Reshaping a nanobody against a DUF4194 protein

The target, a DUF4194 domain-containing protein from Micrococcales: MLPPEGPAVGAPEPTGGQLWPDDAGTLLASSRRALVQLVRGPYLSAARHGALWGALLNDEPAIRSRLADLFLDLVVDADHEVAFVRNVDQPEVDAPRVVRTAPMTFLDTAMLLHLRQTLLAAGAGERVIVGQDELAEQLEVYRSASSTDAAGFAKRVNASWVKLQKYGILATTTTEGRCEVSPVLRLVFGPEQISAVRAEYARLAAPPDEPTDEAAGVGDDAHDDDHDDEERP

The starting nanobody: QVQLQESGGGLVQAGGSLRLSCAASAAISSFAAMGWYRQAPGKERAAAAAAMPFNFELAADSVKGRFTISRDNAKNTVYLQMNSLKPEDTAVYYCAASRGVSFNFEYWGQGTQVTVSS

The site centred on target strand residues V82 to R86 and the loop from T101 to M104. The binder's CDR2 lay across both, while CDR1 reached target R86 and CDR3 met target D77 and F189. Numbering is sequential along each chain, not by an antibody scheme. All structures and binding effects here were computed and would need experimental confirmation. Each round made swaps in the incumbent, the best design so far.

1. The first round made S29→H/M52→L/L58→W. S29 had a backbone hydrogen bond to target R86, M52 had no steady partner, and L58 rested on target M104. This variant was predicted to be a stronger binder than the start and became the incumbent. H29 kept the backbone bond, L52 grazed target F189, and W58 met target V197 and hydrogen-bonded to T109. The indole, offering both nonpolar surface and a donor, plausibly helped, though no swap was isolated.

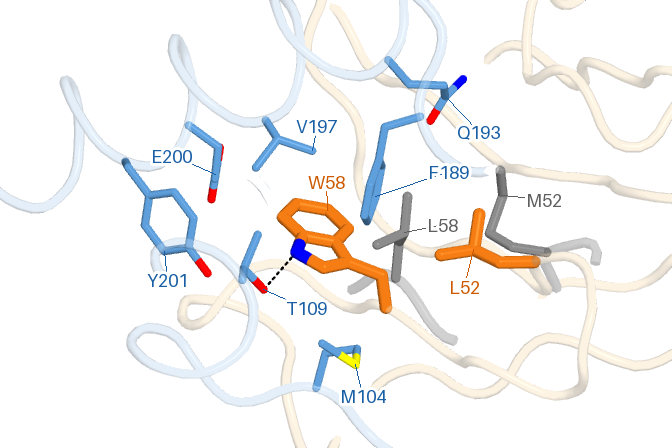
L58→W and M52→L near target T109, F189 and V197, with old side chains gray, new ones orange and target residues blue. Here and below, any dashes link polar atoms that lie close in one sampled model; the text follows the consensus of the predictions, so the two can differ.

2. Next came I28→D/F56→V/W58→T/F103→W. I28 had brushed target R86, F56 lay against target M104, Y167 and I169, W58 held target T109 and V197, and F103 covered target V188 to G190. With these swaps included, the binder was expected to underperform the incumbent badly. No reliable complex emerged, perhaps because two aromatic anchors had shrunk together.

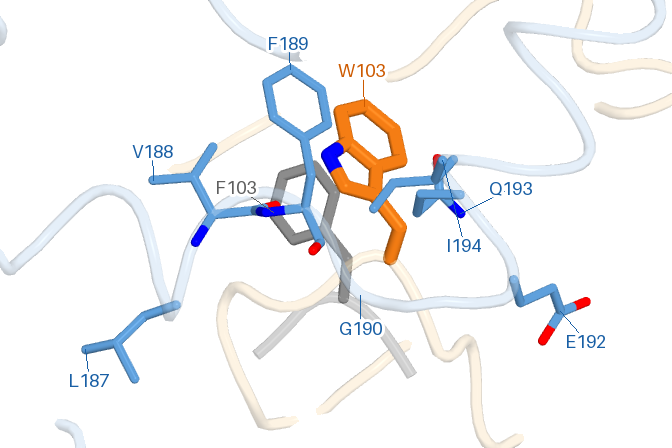
F103→W overlaid on the incumbent's pose, near target V188, F189 and Q193.

3. In I28→Y/P53→D/V101→H/F105→H, P53 had contacted target F84, and V101 target D77, V82 and L187; the other two made only glancing contacts. Predicted binding deteriorated sharply versus the incumbent. The binder could not be placed with confidence, and polar groups may have suited these largely nonpolar surroundings poorly.

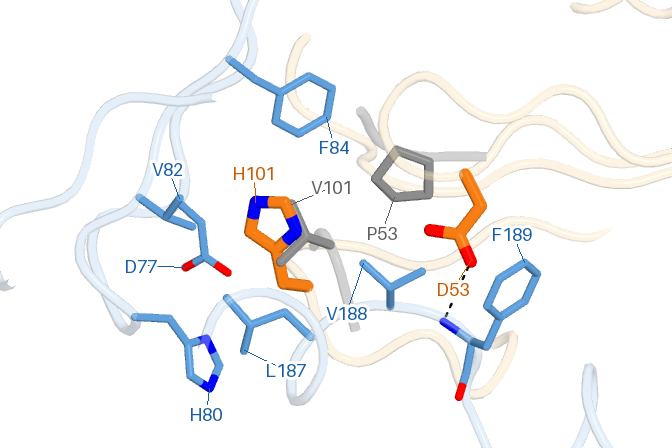
V101→H and P53→D with target D77, V82, F84 and L187.

4. H29→S/P53→M/F56→M/F105→L changed the partners of target R86, F84, Y167 and Q193, respectively. The variant was modelled as a far weaker binder than the incumbent. It had no dependable pose; flexible methionines may have been poor substitutes for a rigid proline and a flat ring.

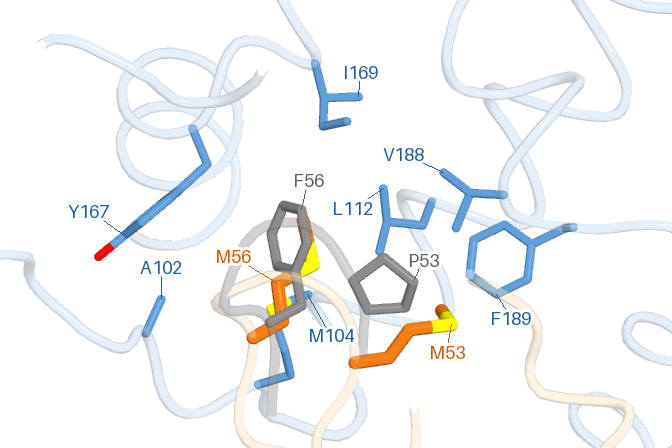
F56→M and P53→M with target M104, Y167, I169 and V188.

5. The swaps were F56→E/E57→Y/F105→M. F56 had occupied the patch around target I169, E57 hydrogen-bonded to target T101, and F105 skimmed target E192 and Q193. Carrying these, the binder was expected to fall far short of the incumbent. Its placement was uncertain, with a charge facing that nonpolar patch a likely cause.

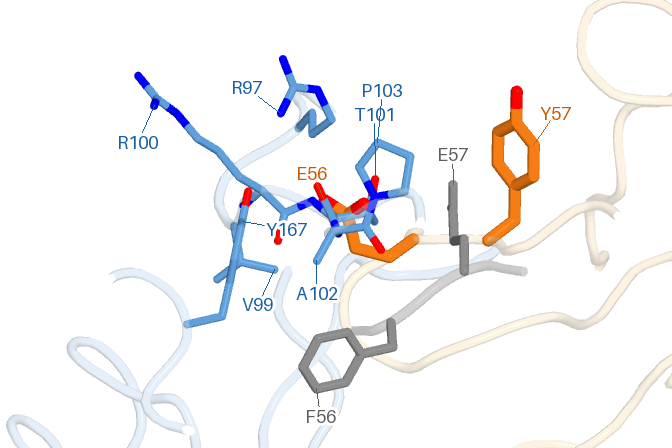
F56→E and E57→Y overlaid on the incumbent's pose, near target T101, A102 and Y167.

6. This round made A32→V/V101→L/S102→G/N104→D. A32 and S102 had touched the target only lightly, while V101 sat among target D77, H80, V82 and L187, and N104 against target P191. Predicted binding improved, giving a new incumbent. V32 stayed peripheral, L101 retained target D77 and L187, and G102 formed a backbone hydrogen bond with that leucine. D104 bonded to the backbone of target E192 and Q193, despite the nearby like charge. Glycine's flexibility and aspartate's liking for the start of a helix may both have contributed.

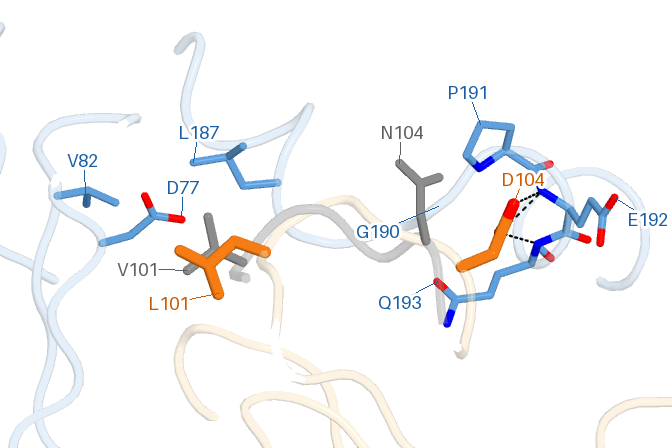
V101→L and N104→D with target D77, L187, E192 and Q193.

7. Before H29→Y/L52→F/P53→V/D104→I, H29 had bonded to target R86, L52 and P53 leaned on target V188, and D104 engaged the target helix at E192. The variant was predicted to be a much weaker binder than the incumbent. No credible arrangement was found. Isoleucine could not supply aspartate's side-chain hydrogen bonds, and CDR2 may also have been crowded.

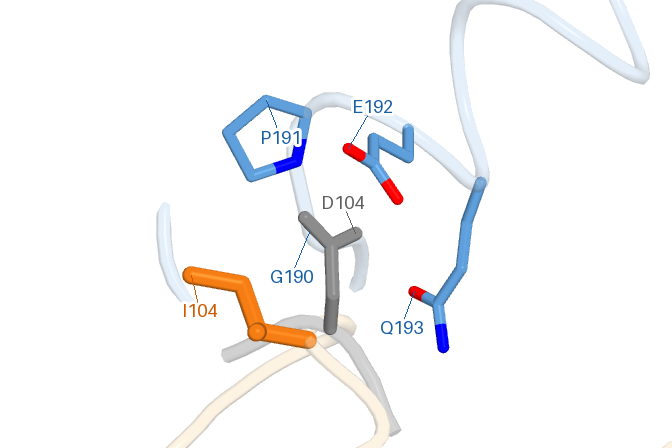
D104→I overlaid on the incumbent's pose, near target G190 to Q193.

8. E57→D/L101→P/G102→S/F103→L followed. E57 had bonded to target T101, A102 and M104, L101 and G102 met target L187, and F103 grazed target G190. With these swaps, the binder was expected to trail the incumbent by a wide margin. The pose was unresolved; adding proline while removing glycine may have distorted CDR3.

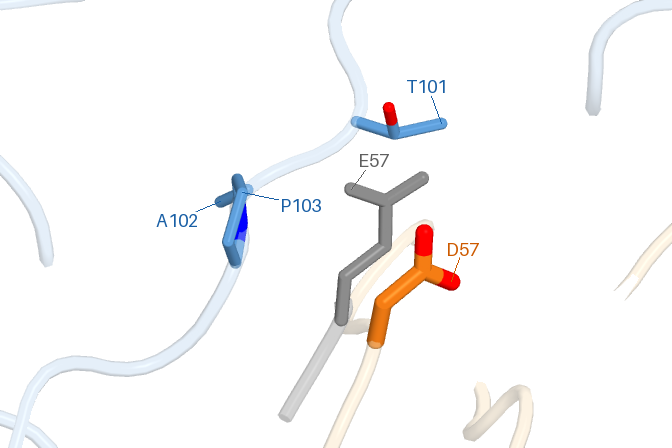
E57→D with target T101, A102 and P103.

9. In L52→T/P53→F/N55→Q/D104→R, the first two residues had rested on target V188, N55 bonded to the backbone of target V85, and D104 to that of target E192. Computed binding fell steeply versus the incumbent. No trustworthy contacts remained to interpret, though the longer glutamine might have misplaced its amide.

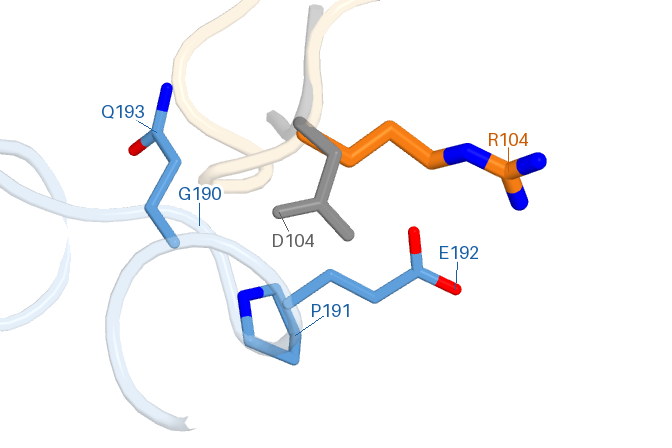
D104→R overlaid on the incumbent's pose, near target P191, E192 and Q193.

10. The next set was H29→S/E57→L/F103→S/F105→I. H29 had bonded to target R86 and E57 to target T101, while F103 brushed target Q193 and F105 rested against it. The variant was predicted to be a stronger binder than the incumbent and replaced it. S29 and L57 kept their positions' backbone bonds, S103 stayed marginal, and I105 gained packing and a backbone bond at target E192. Binder framework residues Y37 and A46 reached target A196 and A199, although D104 lost its hydrogen bonds. Closer seating along this helix may have outweighed the lost polar contacts.

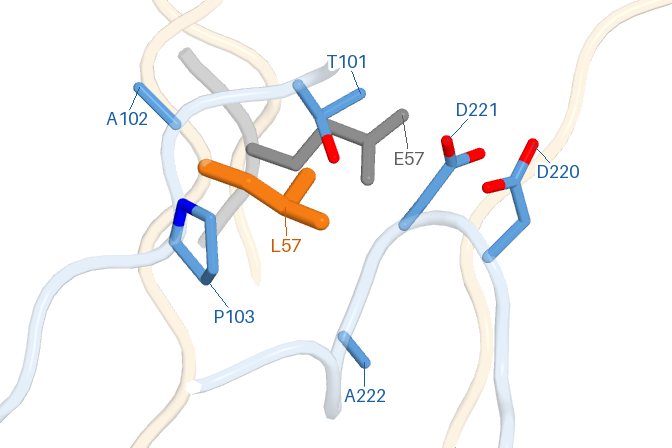
E57→L with target T101, A102 and P103.

11. Then came F54→R/L101→D/S103→M/I105→V. F54 had nestled among target Y43, V82, F84, V184, L187 and V188; L101 met target D77, and the other two lay near target P191 and E192. With this set included, the binder was expected to underperform the incumbent severely. It found no convincing pose, plausibly because one charge faced a hydrophobic pocket and another faced a like charge.

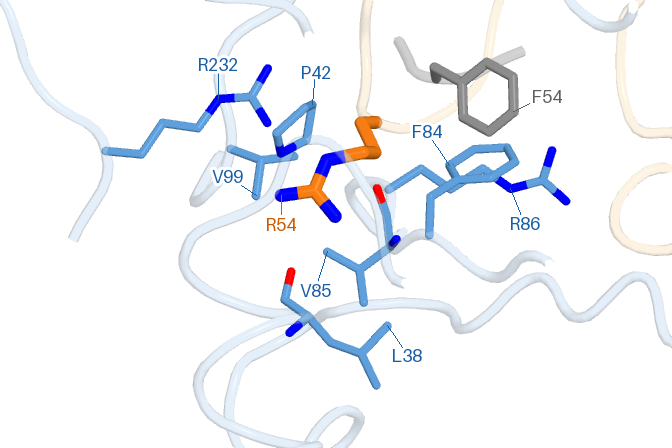
F54→R overlaid on the incumbent's pose, near target F84, V85 and R86.

12. Before F31→L/L52→I/N55→P/L57→I, F31 had a backbone bond to target R86, L52 touched target V188 and F189, and N55 and L57 paired with the target backbone at A102. Predicted binding dropped far below the incumbent's. The complex was poorly defined; proline, lacking both a backbone NH and an amide side chain, may have disrupted CDR2's hydrogen bonding.

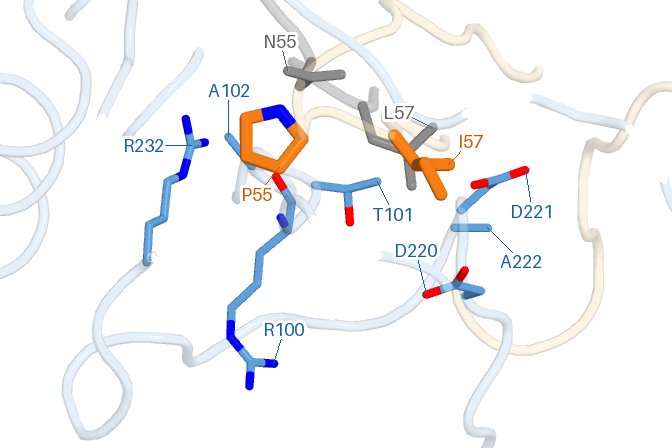
L57→I and N55→P overlaid on the incumbent's pose, near target R100, T101 and A102.

13. This round made F54→Y/W58→R/G102→S. F54 had filled its pocket, W58 now hydrogen-bonded to target T109 and Y201, and G102 to target L187. The variant was computed to be a far weaker binder than the incumbent. Without a reliable pose, a buried hydroxyl, the missing indole and a stiffer CDR3 all remained possible causes.

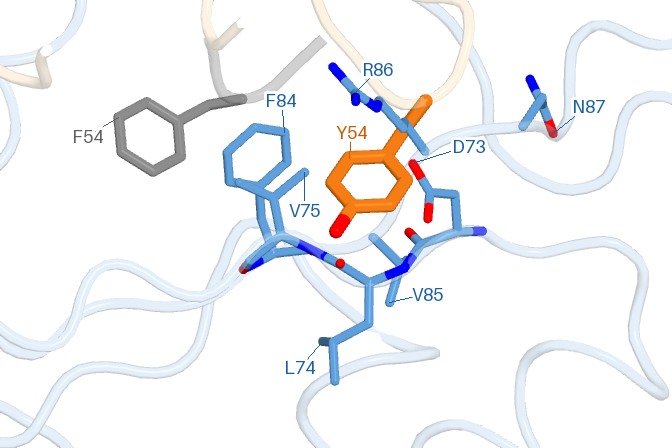
F54→Y overlaid on the incumbent's pose, near target V75, F84 and R86.

14. In L57→M/L101→W/S103→G, L57 had paired with target A102 and M104, L101 contacted target D77 and L187, and S103 skimmed target G190 and P191. With these swaps, the binder was expected to track the incumbent closely, and the incumbent stayed. M57 added contact with target T101, W101 spread onto target V75, V82 and F84, and G103 remained marginal. The extra contacts brought no clear predicted gain, perhaps partly because binder P53 lost target F84.

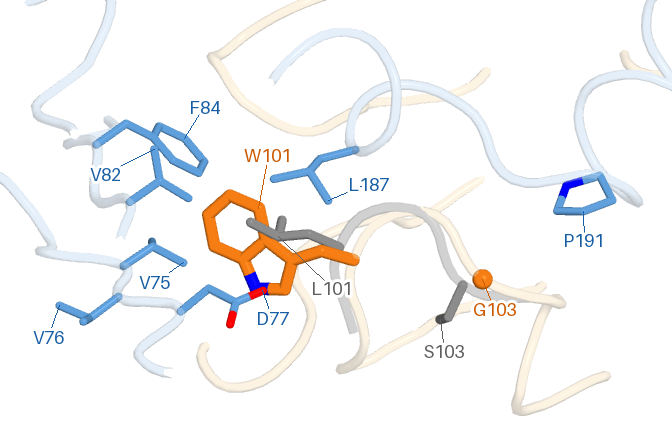
L101→W and S103→G with target V75, D77, F84, L187 and P191.

15. Next was V32→E/D104→M/I105→G. V32 had grazed target V75 and R86, while D104 and I105 lay along target P191 to Q193. Modelled binding deteriorated greatly versus the incumbent. E32 met target V75 and the new methionine met target Q193, but G105 scarcely reached target E192, and binder A46 left target A199 and E200. A loosened hold on the helix was the likely cost.

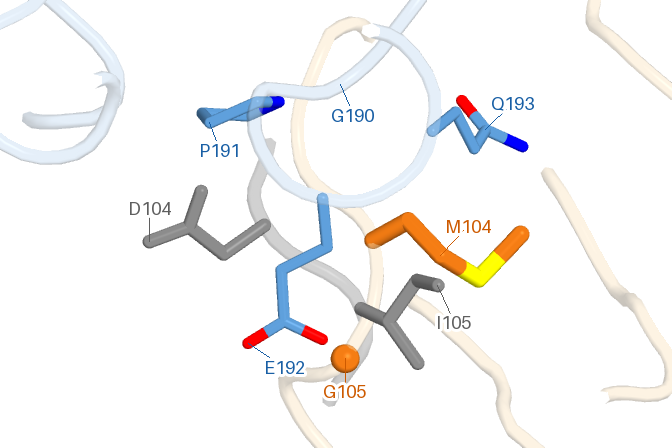
D104→M and I105→G with target G190 to Q193.

16. P53→W/F54→W/F56→L/S103→T altered three residues clustered around target V188 and one lightly touching target P191. The variant was predicted to be a much weaker binder than the incumbent. No settled placement emerged, and two adjacent tryptophans may have overfilled the site.

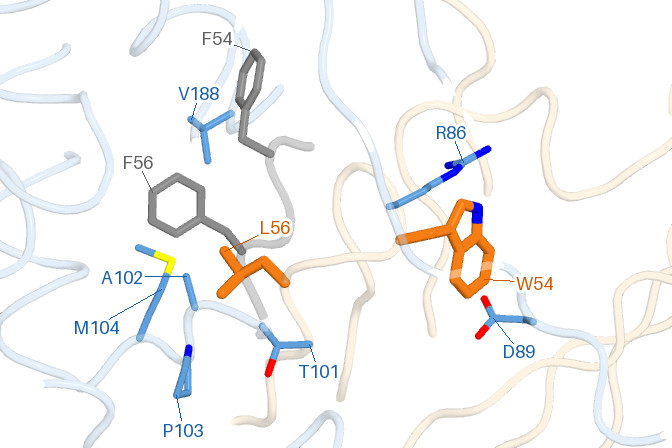
F54→W and F56→L overlaid on the incumbent's pose, near target R86, M104 and V188.

17. Before N55→I/L57→R/G102→D/D104→N, the first three residues had bonded to the target backbone at V85, M104 and L187, respectively, and D104 touched target P191 and E192. With these included, the binder was expected to lag far behind the incumbent. Its pose was indeterminate, possibly reflecting the loss of N55's amide and G102's flexibility.

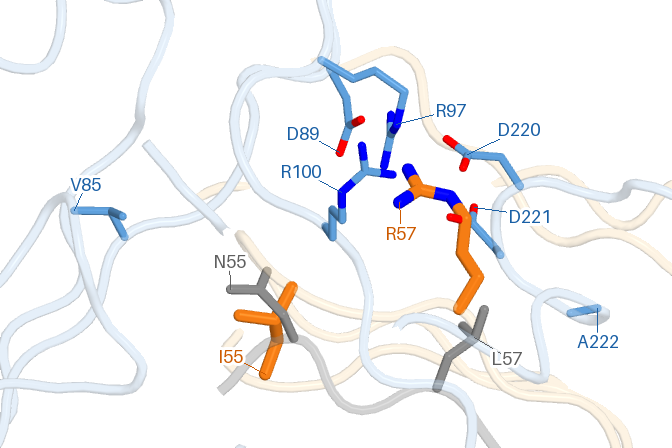
N55→I and L57→R overlaid on the incumbent's pose, near target V85, R97 and R100.

The best design came from round 10 and was predicted to bind far better than the start, with a confidently modelled interface. It carried A32→V/M52→L/E57→L/L58→W/V101→L/S102→G/F103→S/N104→D/F105→I, position 29 having returned to serine.

Its sequence: QVQLQESGGGLVQAGGSLRLSCAASAAISSFVAMGWYRQAPGKERAAAAAALPFNFLWAADSVKGRFTISRDNAKNTVYLQMNSLKPEDTAVYYCAASRGLGSDIEYWGQGTQVTVSS

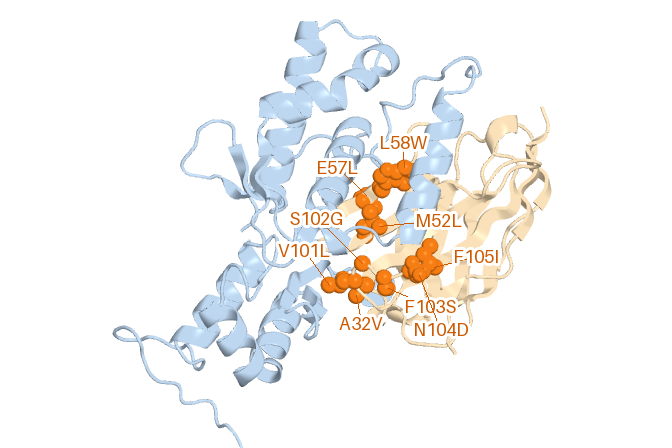
The final complex, with the target pale blue, the binder pale orange and side chains that differ from the start as orange spheres.

Because swaps always came in groups, preferences at single positions remained inferences. The predictions favored a largely hydrophobic CDR2: L52 and P53 against target V188, F54 in the pocket beside target F84, F56 against target Y167 and I169, and W58 bonding to target T109 and Y201. Binder N55 supplied a short polar link to the target backbone, while position 57 paired through its own backbone and accepted glutamate, leucine or methionine.

In CDR3, the predictions favored a nonpolar residue at 101, glycine at 102, and D104 and I105 along the helix beginning at target P191; position 103 needed no large side chain. They disfavored combinations that put charge into the hydrophobic patches, resized the CDR2 aromatics, or replaced binder P53, N55 or G102.